The target is a CENP-V/GFA domain-containing protein from Agaricaceae.

Target sequence: MSTVKPGTCLCKTIRYEVTGDPFHYVLCHCDNCKRAAGSAFMAHSYWKPEQLKITQGEPSIRHYSDNDTQSGNTIIRSFCFICGSSLFVKAAKGDFMIAQPGAIEGHQAWTPKKEVFAESRAAWLRDIAFASNKAKL

Starting nanobody, numbered sequentially along the chain: QVQLQESGGGLVQAGGSLRLSCAASGITVRLDTLAWYRQTPGKQRERIAIISRDGRTKYVDSVKGRFTISRDDAKNTMYLQMNSLIPEDTAVYYCNLEPQDPFIPEDFWGRGTQVTVSS

Backbone model:
């Protein structure tokens, strides 16, 4: 929990730091996450407020309020307006932030713990290893 | 507060049937993955059946063909129909709700109901 690692958008205008490891890691297969990521899923690493600090480029961050979610909750999706990188996801409730792990140095060491909306998972994603045995069913 | 309440457990002779129910309050189950687990003394809790929000099911081999998980989202309730029971099915059975909302990271659990299958 003491190691500081950098995170950046593609163009490197936006920079942030994370401290330690994420306290949760989830793959989301919902359609909104796929559209926002431009991918078969969106990876979510979970950070307490004291674990994540924006260090550069905060004025280049834009926010989209996604009110059309399957949960009914409003989701704020943050991205770089210069390069389009999706960076953070936040809800009004709770005091934690979700960051896309692919932007963070050292993310390869983290293993997802679960997936959500698995009924929307692309069929070719058959062999995902998770940190817990829940996914073996 | 989210609460899950199991019912329908008890003592049954081998070959018999039981139907377990799990009623949820404080949360709507409609969007969520629901599961049954069981635990025998000295062993880890095992997930034996899962049902997704769209109704697809999966089972461990030891119960496949004998147990059926179902959900009734209008009643905010899930079920486990257990047929052809054998003494090896004796365990505490727990219902489990896995939220699909990424901002609810923890699962919710019932307190468990004892099922005892006598030979």
């Amino acid at each position: 929990m003491s190691t500081v690692k950098p995170g950046t958008c593609l163009c490197k205008t936006i920079r942030y730091e994370v401290t330690g490891d994420p306290f949760h890691y989830v793959l989301c297969h919902c359609d909104n996450c796929k559209r926002a990521a431009g991918s078969a899923f969106m990876a979510h690493s979970y950070w307490k407020p004291e674990q994540l600090k924006i260090t550069q480029g905060e004025p280049s961050i834009r926010h989209y309020s996604d009110n059309d979610t399957q949960s009914g909750n409003t989701i704020i999706r943050s991205f770089c307006f210069i390069c389009g990188s999706s960076l953070f996801v936040k809800a009004a409730k709770g005091d934690f932030m979700i960051a896309q792990p692919g932007a963070i140095e050292g993310h390869q060491a983290w293993t997802p713990k679960k997936e959500v909306f698995a009924e929307s998972r692309a069929a070719w994603l058959r062999d995902i290893a998770f940190a817990s045995n829940k996914a073996k069913l | 507060q989210v609460q899950l309440q199991e019912s329908g457990g008890g003592l049954v002779q081998a070959g018999g049937s039981l139907r377990l129910s799990c009623a949820a309050s404080g949360i709507t189950v409609r969007l969520d993955t629901l599961a049954w687990y069981r635990q025998t003394p000295g062993k880890q809790r095992e997930r034996i059946a899962i049902i997704s929000r769209d109704g697809r099911t999966k089972y461990v081999d030891s119960v496949k063909g004998r147990f059926t998980i179902s959900r009734d989202d209008a009643k905010n309730t899930m079920y486990l129909q257990m047929n052809s029971l054998i003494p090896e099915d004796t365990a505490v059975y727990y219902c489990n709700l896995e939220p699909q909302d990424p901002f609810i990271p923890e699962d919710f659990w019932g307190r468990g109901t004892q099922v005892t299958v006598s030979s």

Every structure and outcome here is a computed view of the interface, and none comes from a laboratory measurement.

## Step 1: positions 33 and 105

The binder is altered by T33->V in CDR1 and P105->L in CDR3. T33 has no lasting contact with the target, while P105 rests on target H24. The predicted grip tightens, and this design becomes the incumbent.

V33 stays out of contact, but L105 reaches target F23, Y46 and F96. Leucine against aromatic rings probably explains the gain, which comes despite a lost salt bridge between binder D107 and target K114.

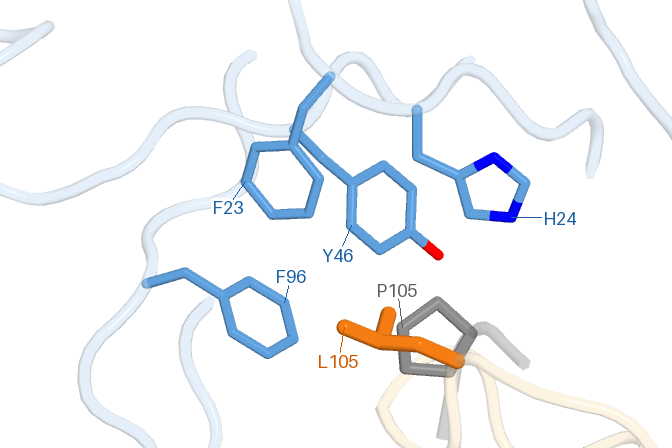
P105->L beside target F23, H24, Y46 and F96, with the old side chain gray, the new one orange and the target's residues blue. These views use one predicted model apiece and draw its polar contacts as dashes; the text goes by what most predictions agree on, which may be fewer bonds.

## Step 2: positions 52 and 102

S52 in CDR2 grazes target E119, and P102 in CDR3 makes a backbone hydrogen bond to target Y46. When S52->G and P102->T are applied, binding should persist about unchanged. The incumbent stays.

G52 loses contact, whereas T102 keeps the hydrogen bond and meets target C28 and H44. Elsewhere, binder L31 settles against target Q70, and framework R47 leaves target L137. Small gains and losses may cancel.

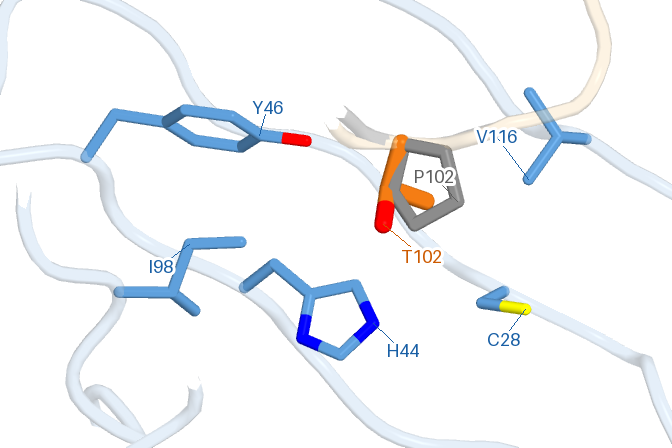
P102->T among target C28, H44, Y46, I98 and V116.

## Step 3: positions 98 and 107

In CDR3, E98 forms a salt bridge with target K114, which D107 only brushes. With E98->S and D107->W in place, the binder is predicted to underperform the incumbent.

S98 hardly reaches the lysine, and W107 lies against it. Neither offers a negative charge, so the likely cost is leaving K114 without an acidic partner.

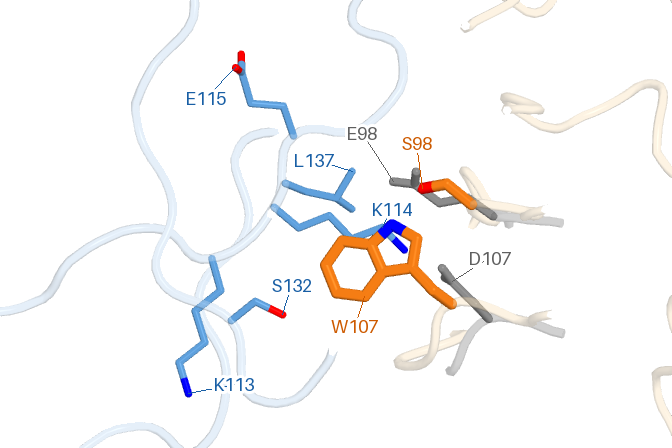
D107->W and E98->S near target K113, K114 and E115.

## Step 4: positions 56 and 105

The next mutant carries R56->N in CDR2, where arginine leans on target E119, and L105->P, where leucine meets target F23, Y46 and F96. Predicted binding is diminished.

N56 loses contact. P105 touches H24 and Y46 and makes a backbone hydrogen bond to H24, but misses both phenylalanines. The salt bridge from binder D107 to target K114 returns without making up the difference. Since V33 is still present, this supports leucine as the useful mutation of step 1, although losing R56 may also count.

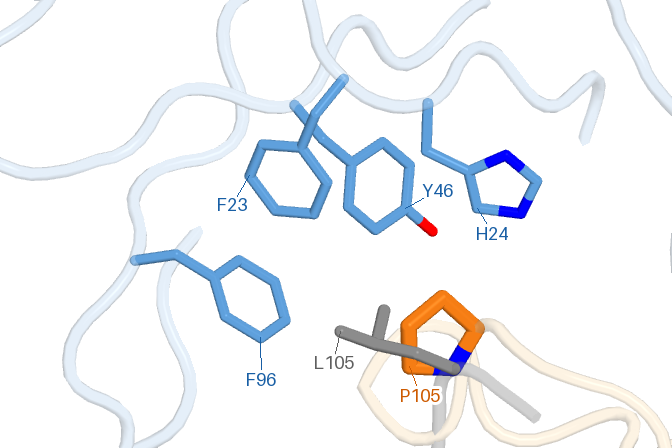
L105->P beside target F23, H24, Y46 and F96.

## Step 5: positions 100 and 105

Q100 in CDR3 lies against target V116 and F117 and hydrogen-bonds to the F117 backbone, while L105 covers the aromatic patch. Swap in Q100->V and L105->W, and the nanobody ends up a far weaker predicted binder than the incumbent.

No reliable bound arrangement emerges, so new contacts cannot be read. Valine has no side-chain group for hydrogen bonding, and tryptophan may be too bulky for the patch. Either could be responsible.

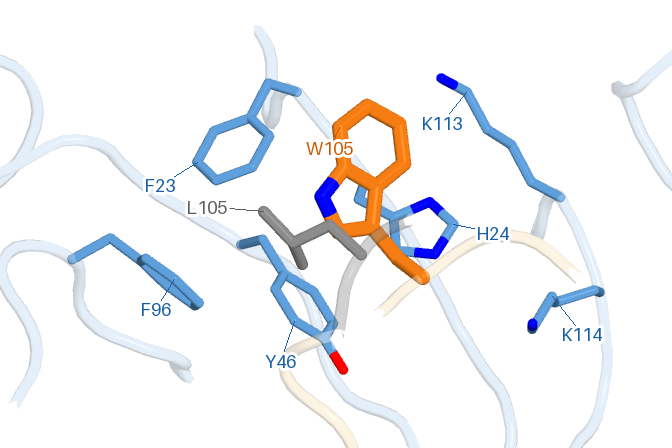
L105->W with target F23, H24, Y46 and F96.

## Step 6: positions 31 and 53

L31 in CDR1 skims target Q70 and S71. R53 in CDR2 hydrogen-bonds to target Q70, lies along F117 and E119, and forms a salt bridge with E119. As for L31->S with R53->N, the design is expected to bind about as well as the incumbent, which is retained.

S31 hydrogen-bonds to the Q70 backbone, and N53 to E119. These exposed loops appear to accept more than one polar arrangement, with the new bonds perhaps offsetting the lost salt bridge.

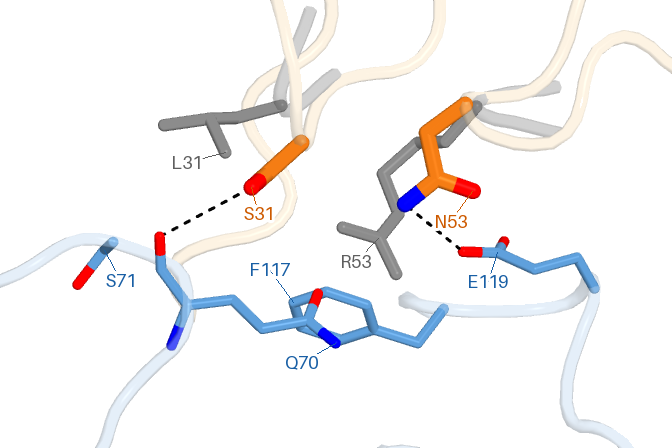
R53->N and L31->S near target Q70, S71, F117 and E119.

## Step 7: positions 31 and 103

The binder is altered by L31->W and F103->V. L31 is marginal to the interface, whereas F103 in CDR3 occupies a largely nonpolar pocket formed by target I75, V89, K90, A91, F96 and I98. The modelled grip loosens.

W31 rests against target Q70, but V103 retains only I75 and A91. Valine is hydrophobic yet probably too short to fill the pocket.

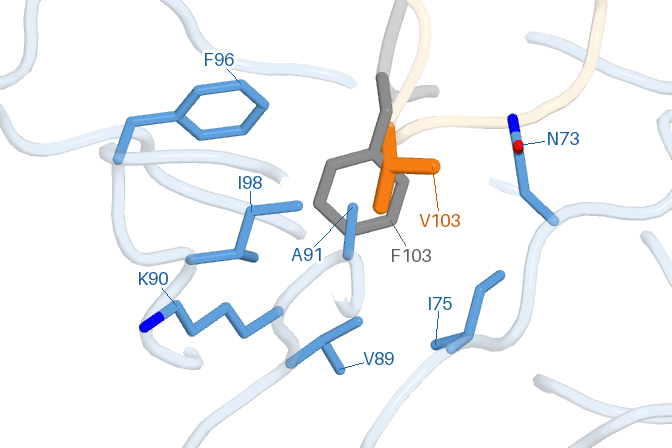
F103->V among target I75, V89, K90, A91, F96 and I98.

## Step 8: positions 52 and 103

S52 sits at the edge of target E119, and F103 fills the pocket. When S52->T and F103->T are applied, binding should weaken relative to the incumbent.

T52 remains as peripheral as the serine, while T103 reaches only target A91. Binder P102 gains contact with target H44, and binder R53 loses its hydrogen bond to Q70. The likeliest cause is a short, partly polar residue leaving the pocket underfilled.

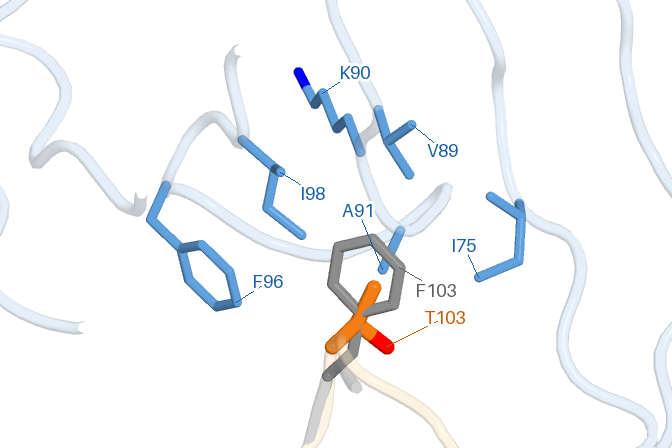
F103->T among target I75, V89, K90, A91, F96 and I98.

## Step 9: positions 98 and 100

E98 pairs with target K114, and Q100 holds target V116 and F117. With E98->Y and Q100->G in place, the binder falls far below the incumbent in the prediction.

Its position on the target becomes uncertain. Tyrosine removes a charge, while glycine removes a side chain and makes the loop more flexible. Both attachments to this stretch of the target are probably compromised, and their effects cannot be separated.

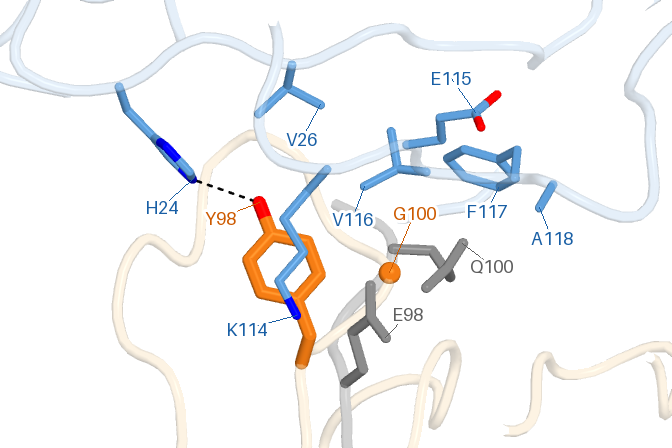
E98->Y and Q100->G near target K114, E115, V116 and F117.

## Step 10: positions 99 and 103

This mutant combines P99->I, at a CDR3 proline lightly touching target K114 and V116, with F103->S in the pocket. Computed binding is greatly diminished.

The model finds no dependable placement. Serine is smaller and more polar than valine or threonine at 103, so it plausibly leaves the pocket emptier still. Losing the proline's constraint on the loop may add to the damage.

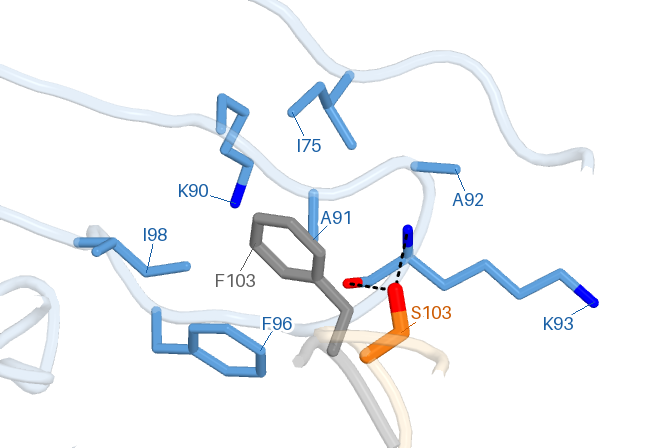
F103->S with target I75, K90, A91, F96 and I98.

## Step 11: positions 31 and 100

L31 brushes target Q70 and S71, and Q100 bonds to the backbone of target F117. Swap in L31->Y and Q100->R, and the result is predicted to be a much weaker binder.

The complex is too uncertain to show contacts. Position 31 has already accepted serine, so suspicion falls on position 100. Arginine can donate hydrogen bonds, but its length and charge may not suit the place glutamine occupies.

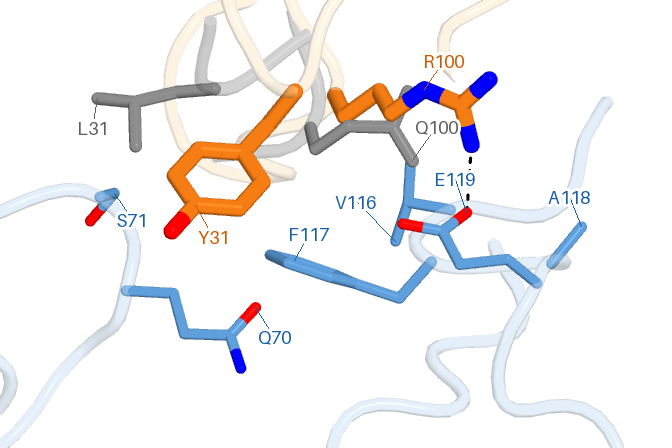
Q100->R and L31->Y near target Q70, S71, V116, F117 and E119.

## Step 12: positions 31 and 103

Again the starting residues are L31, at the fringe of target Q70 and S71, and F103, within the pocket. As for L31->F with F103->M, predicted binding ends up about level, and the incumbent stands.

F31 stays on the fringe. M103 touches target I75, V89, K90, A91, F96 and I98, just as phenylalanine does. The pocket therefore seems to need nonpolar bulk and reach, with an aromatic ring being optional.

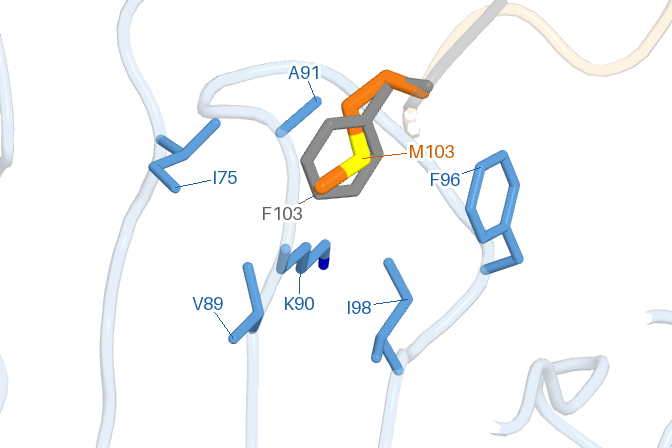
F103->M among target I75, V89, K90, A91, F96 and I98.

## Step 13: positions 56 and 105

The binder is altered by R56->Y, at the contact with target E119, and L105->Q, at the contact with target F23, Y46 and F96. Its predicted grip loosens sharply.

No trustworthy arrangement remains to inspect. Glutamine is close to leucine in size, but its amide would be costly to bury against aromatic rings. That is a plausible cause, though tyrosine at 56 may share the blame.

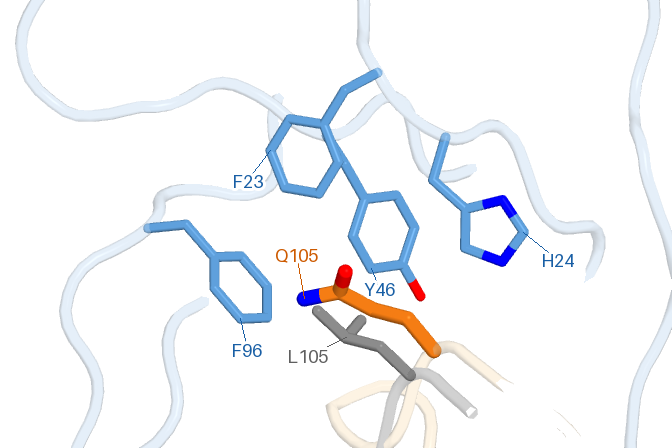
L105->Q beside target F23, H24, Y46 and F96.

## Step 14: positions 31 and 98

L31 has only glancing contact with target Q70 and S71, while E98 forms the salt bridge to target K114. When L31->Y and E98->S are applied, binding should hold roughly steady. The incumbent is kept.

Y31 grazes Q70, S98 hydrogen-bonds to K114, and binder D107 takes over the salt bridge. The lysine thus seems content with either acid, which would explain the loss when both go in step 3. Tolerance of Y31 also points to Q100->R as the damaging mutation in step 11.

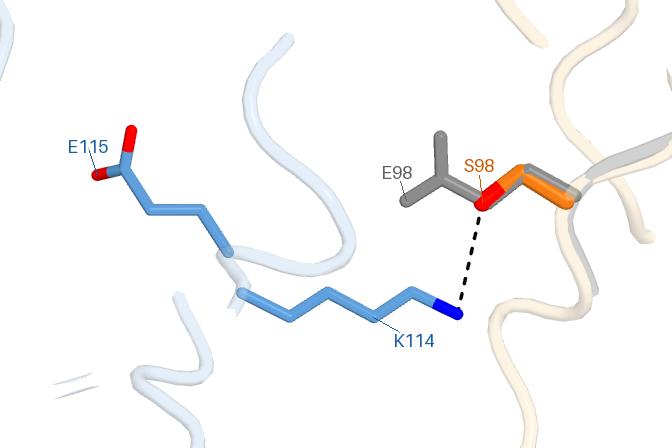
E98->S beside target K114 and E115.

## Step 15: positions 32 and 102

D32 in CDR1 has no stable target contact, and P102 offers its backbone hydrogen bond to target Y46. With D32->N and P102->L in place, the binder is predicted to outperform the incumbent and replaces it, so both mutations carry forward.

N32 remains out of contact. L102 preserves the hydrogen bond and adds packing against target H44 and I98, both on strands. Extending the nonpolar contact beside the pocket is the likely benefit, although removing the charge at 32 could help indirectly.

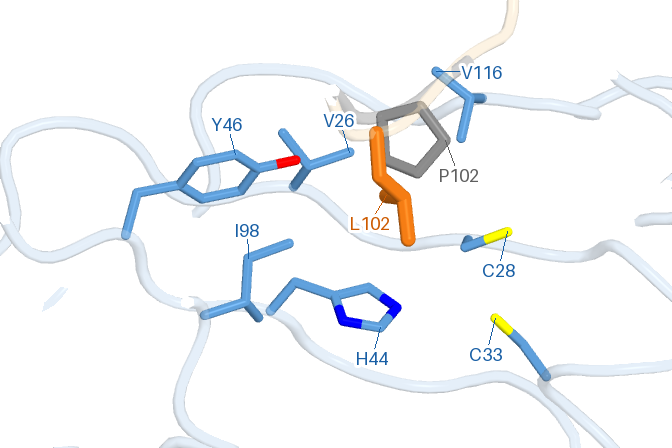
P102->L among target V26, C28, H44, Y46 and I98.

## Step 16: positions 56 and 103

In the new incumbent, R56 only skims target E119, and F103 still fills the pocket. The mutant carries R56->H and F103->K, and its predicted binding is much diminished.

H56 loses contact, and K103 touches only target A91. Lysine has a reach similar to methionine's, but its charged tip is probably unwelcome in a nonpolar pocket that already borders target K90.

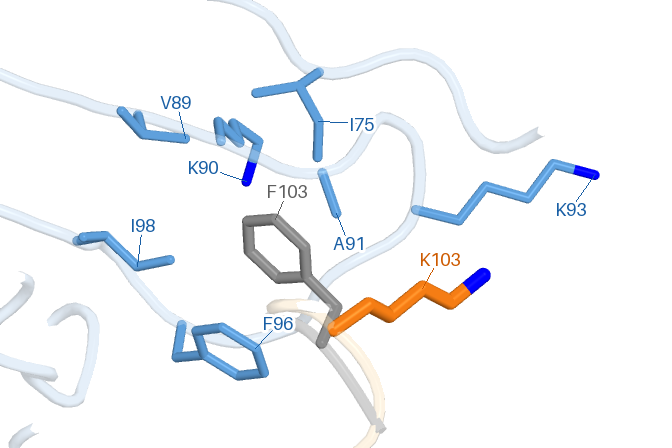
F103->K with target I75, V89, K90, A91, F96 and I98.

## Step 17: positions 56 and 99

R56 lies lightly against target E119, as P99 does against target K114 and V116. Swap in R56->P and P99->V, and the design is expected to be a weaker binder than the incumbent.

P56 is out of contact, and V99 makes a backbone hydrogen bond to K114. Binder D107 regains its salt bridge to that lysine, while binder D101 loses its packing against target S71. These contacts do not clearly explain the loss. Moving prolines may disturb the shape of either loop.

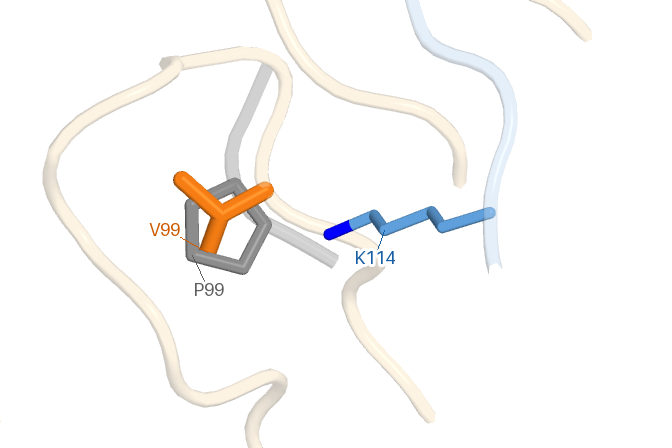
P99->V beside target K114.

## Step 18: positions 53 and 102

R53 engages target Q70, F117 and E119, while L102 meets target H44 and I98 and bonds to Y46. As for R53->K with L102->H, the design ends up binding far worse in the prediction.

K53 keeps the Q70 hydrogen bond and the E119 salt bridge but loses F117. H102 keeps the leucine's contacts, adds target C33 and I75, and hydrogen-bonds to H44. Binder L105 gains target H24, while binder D101 loses its packing against S71. Contacts alone do not account for so large a drop. Burying a bulky polar ring may cost more than its added contacts repay, though K53 may contribute.

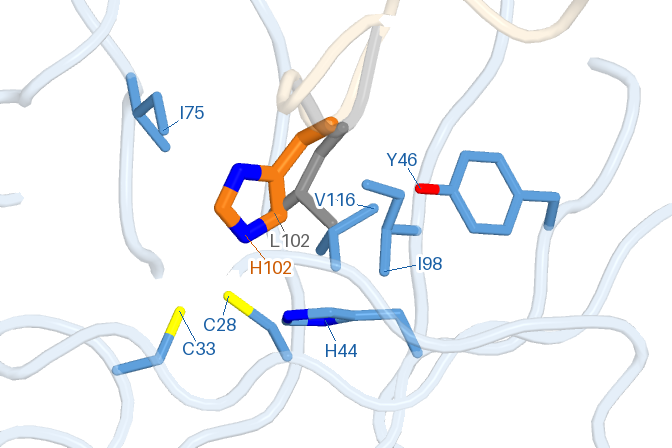
L102->H among target C28, C33, H44, Y46, I75 and I98.

## What the target asks of a binder

The best design is that of step 15, carrying D32->N, T33->V, P102->L and P105->L. It is predicted to bind far better than the starting nanobody, with moderate confidence in the modelled interface.

Final sequence: QVQLQESGGGLVQAGGSLRLSCAASGITVRLNVLAWYRQTPGKQRERIAIISRDGRTKYVDSVKGRFTISRDDAKNTMYLQMNSLIPEDTAVYYCNLEPQDLFILEDFWGRGTQVTVSS

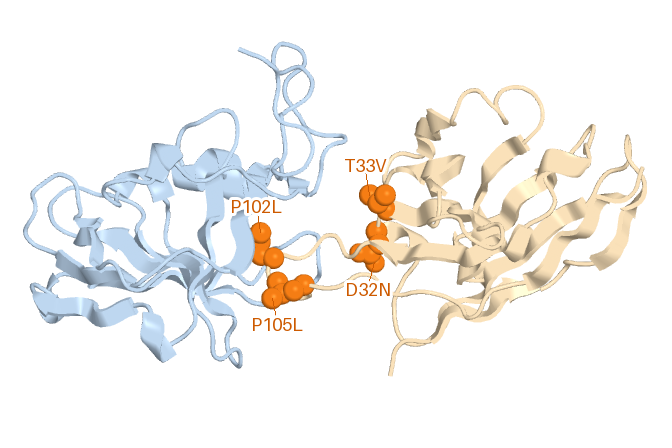
The whole final complex, with the target pale blue, the binder pale orange and the side chains that differ from the start as orange spheres.

The predictions favor a CDR3 that sets hydrophobic side chains against the target's strands. Position 103 suits phenylalanine or methionine, long and nonpolar enough to span the pocket from I75 to F96. Leucine is favored at 102, against target H44 and I98, and at 105, against target F23, Y46 and F96.

Polar contacts surround this core. The predictions favor keeping Q100 for its bond to the target's F117 backbone, and an acid at 98 or 107 for target K114. Binder D101, never varied, hydrogen-bonds to target S71 and N73. In CDR2, R53 and D54 meet target E119, though asparagine at 53 is tolerated alongside S31. Position 31 appears permissive.

Designs fare worse with short or charged residues at 103, histidine at 102, proline, tryptophan or glutamine at 105, or any tested replacement of R56, P99 or Q100. Because the mutations come in pairs, each of these cautions is an inference, best supported for the pocket residue at 103 and the glutamine at 100.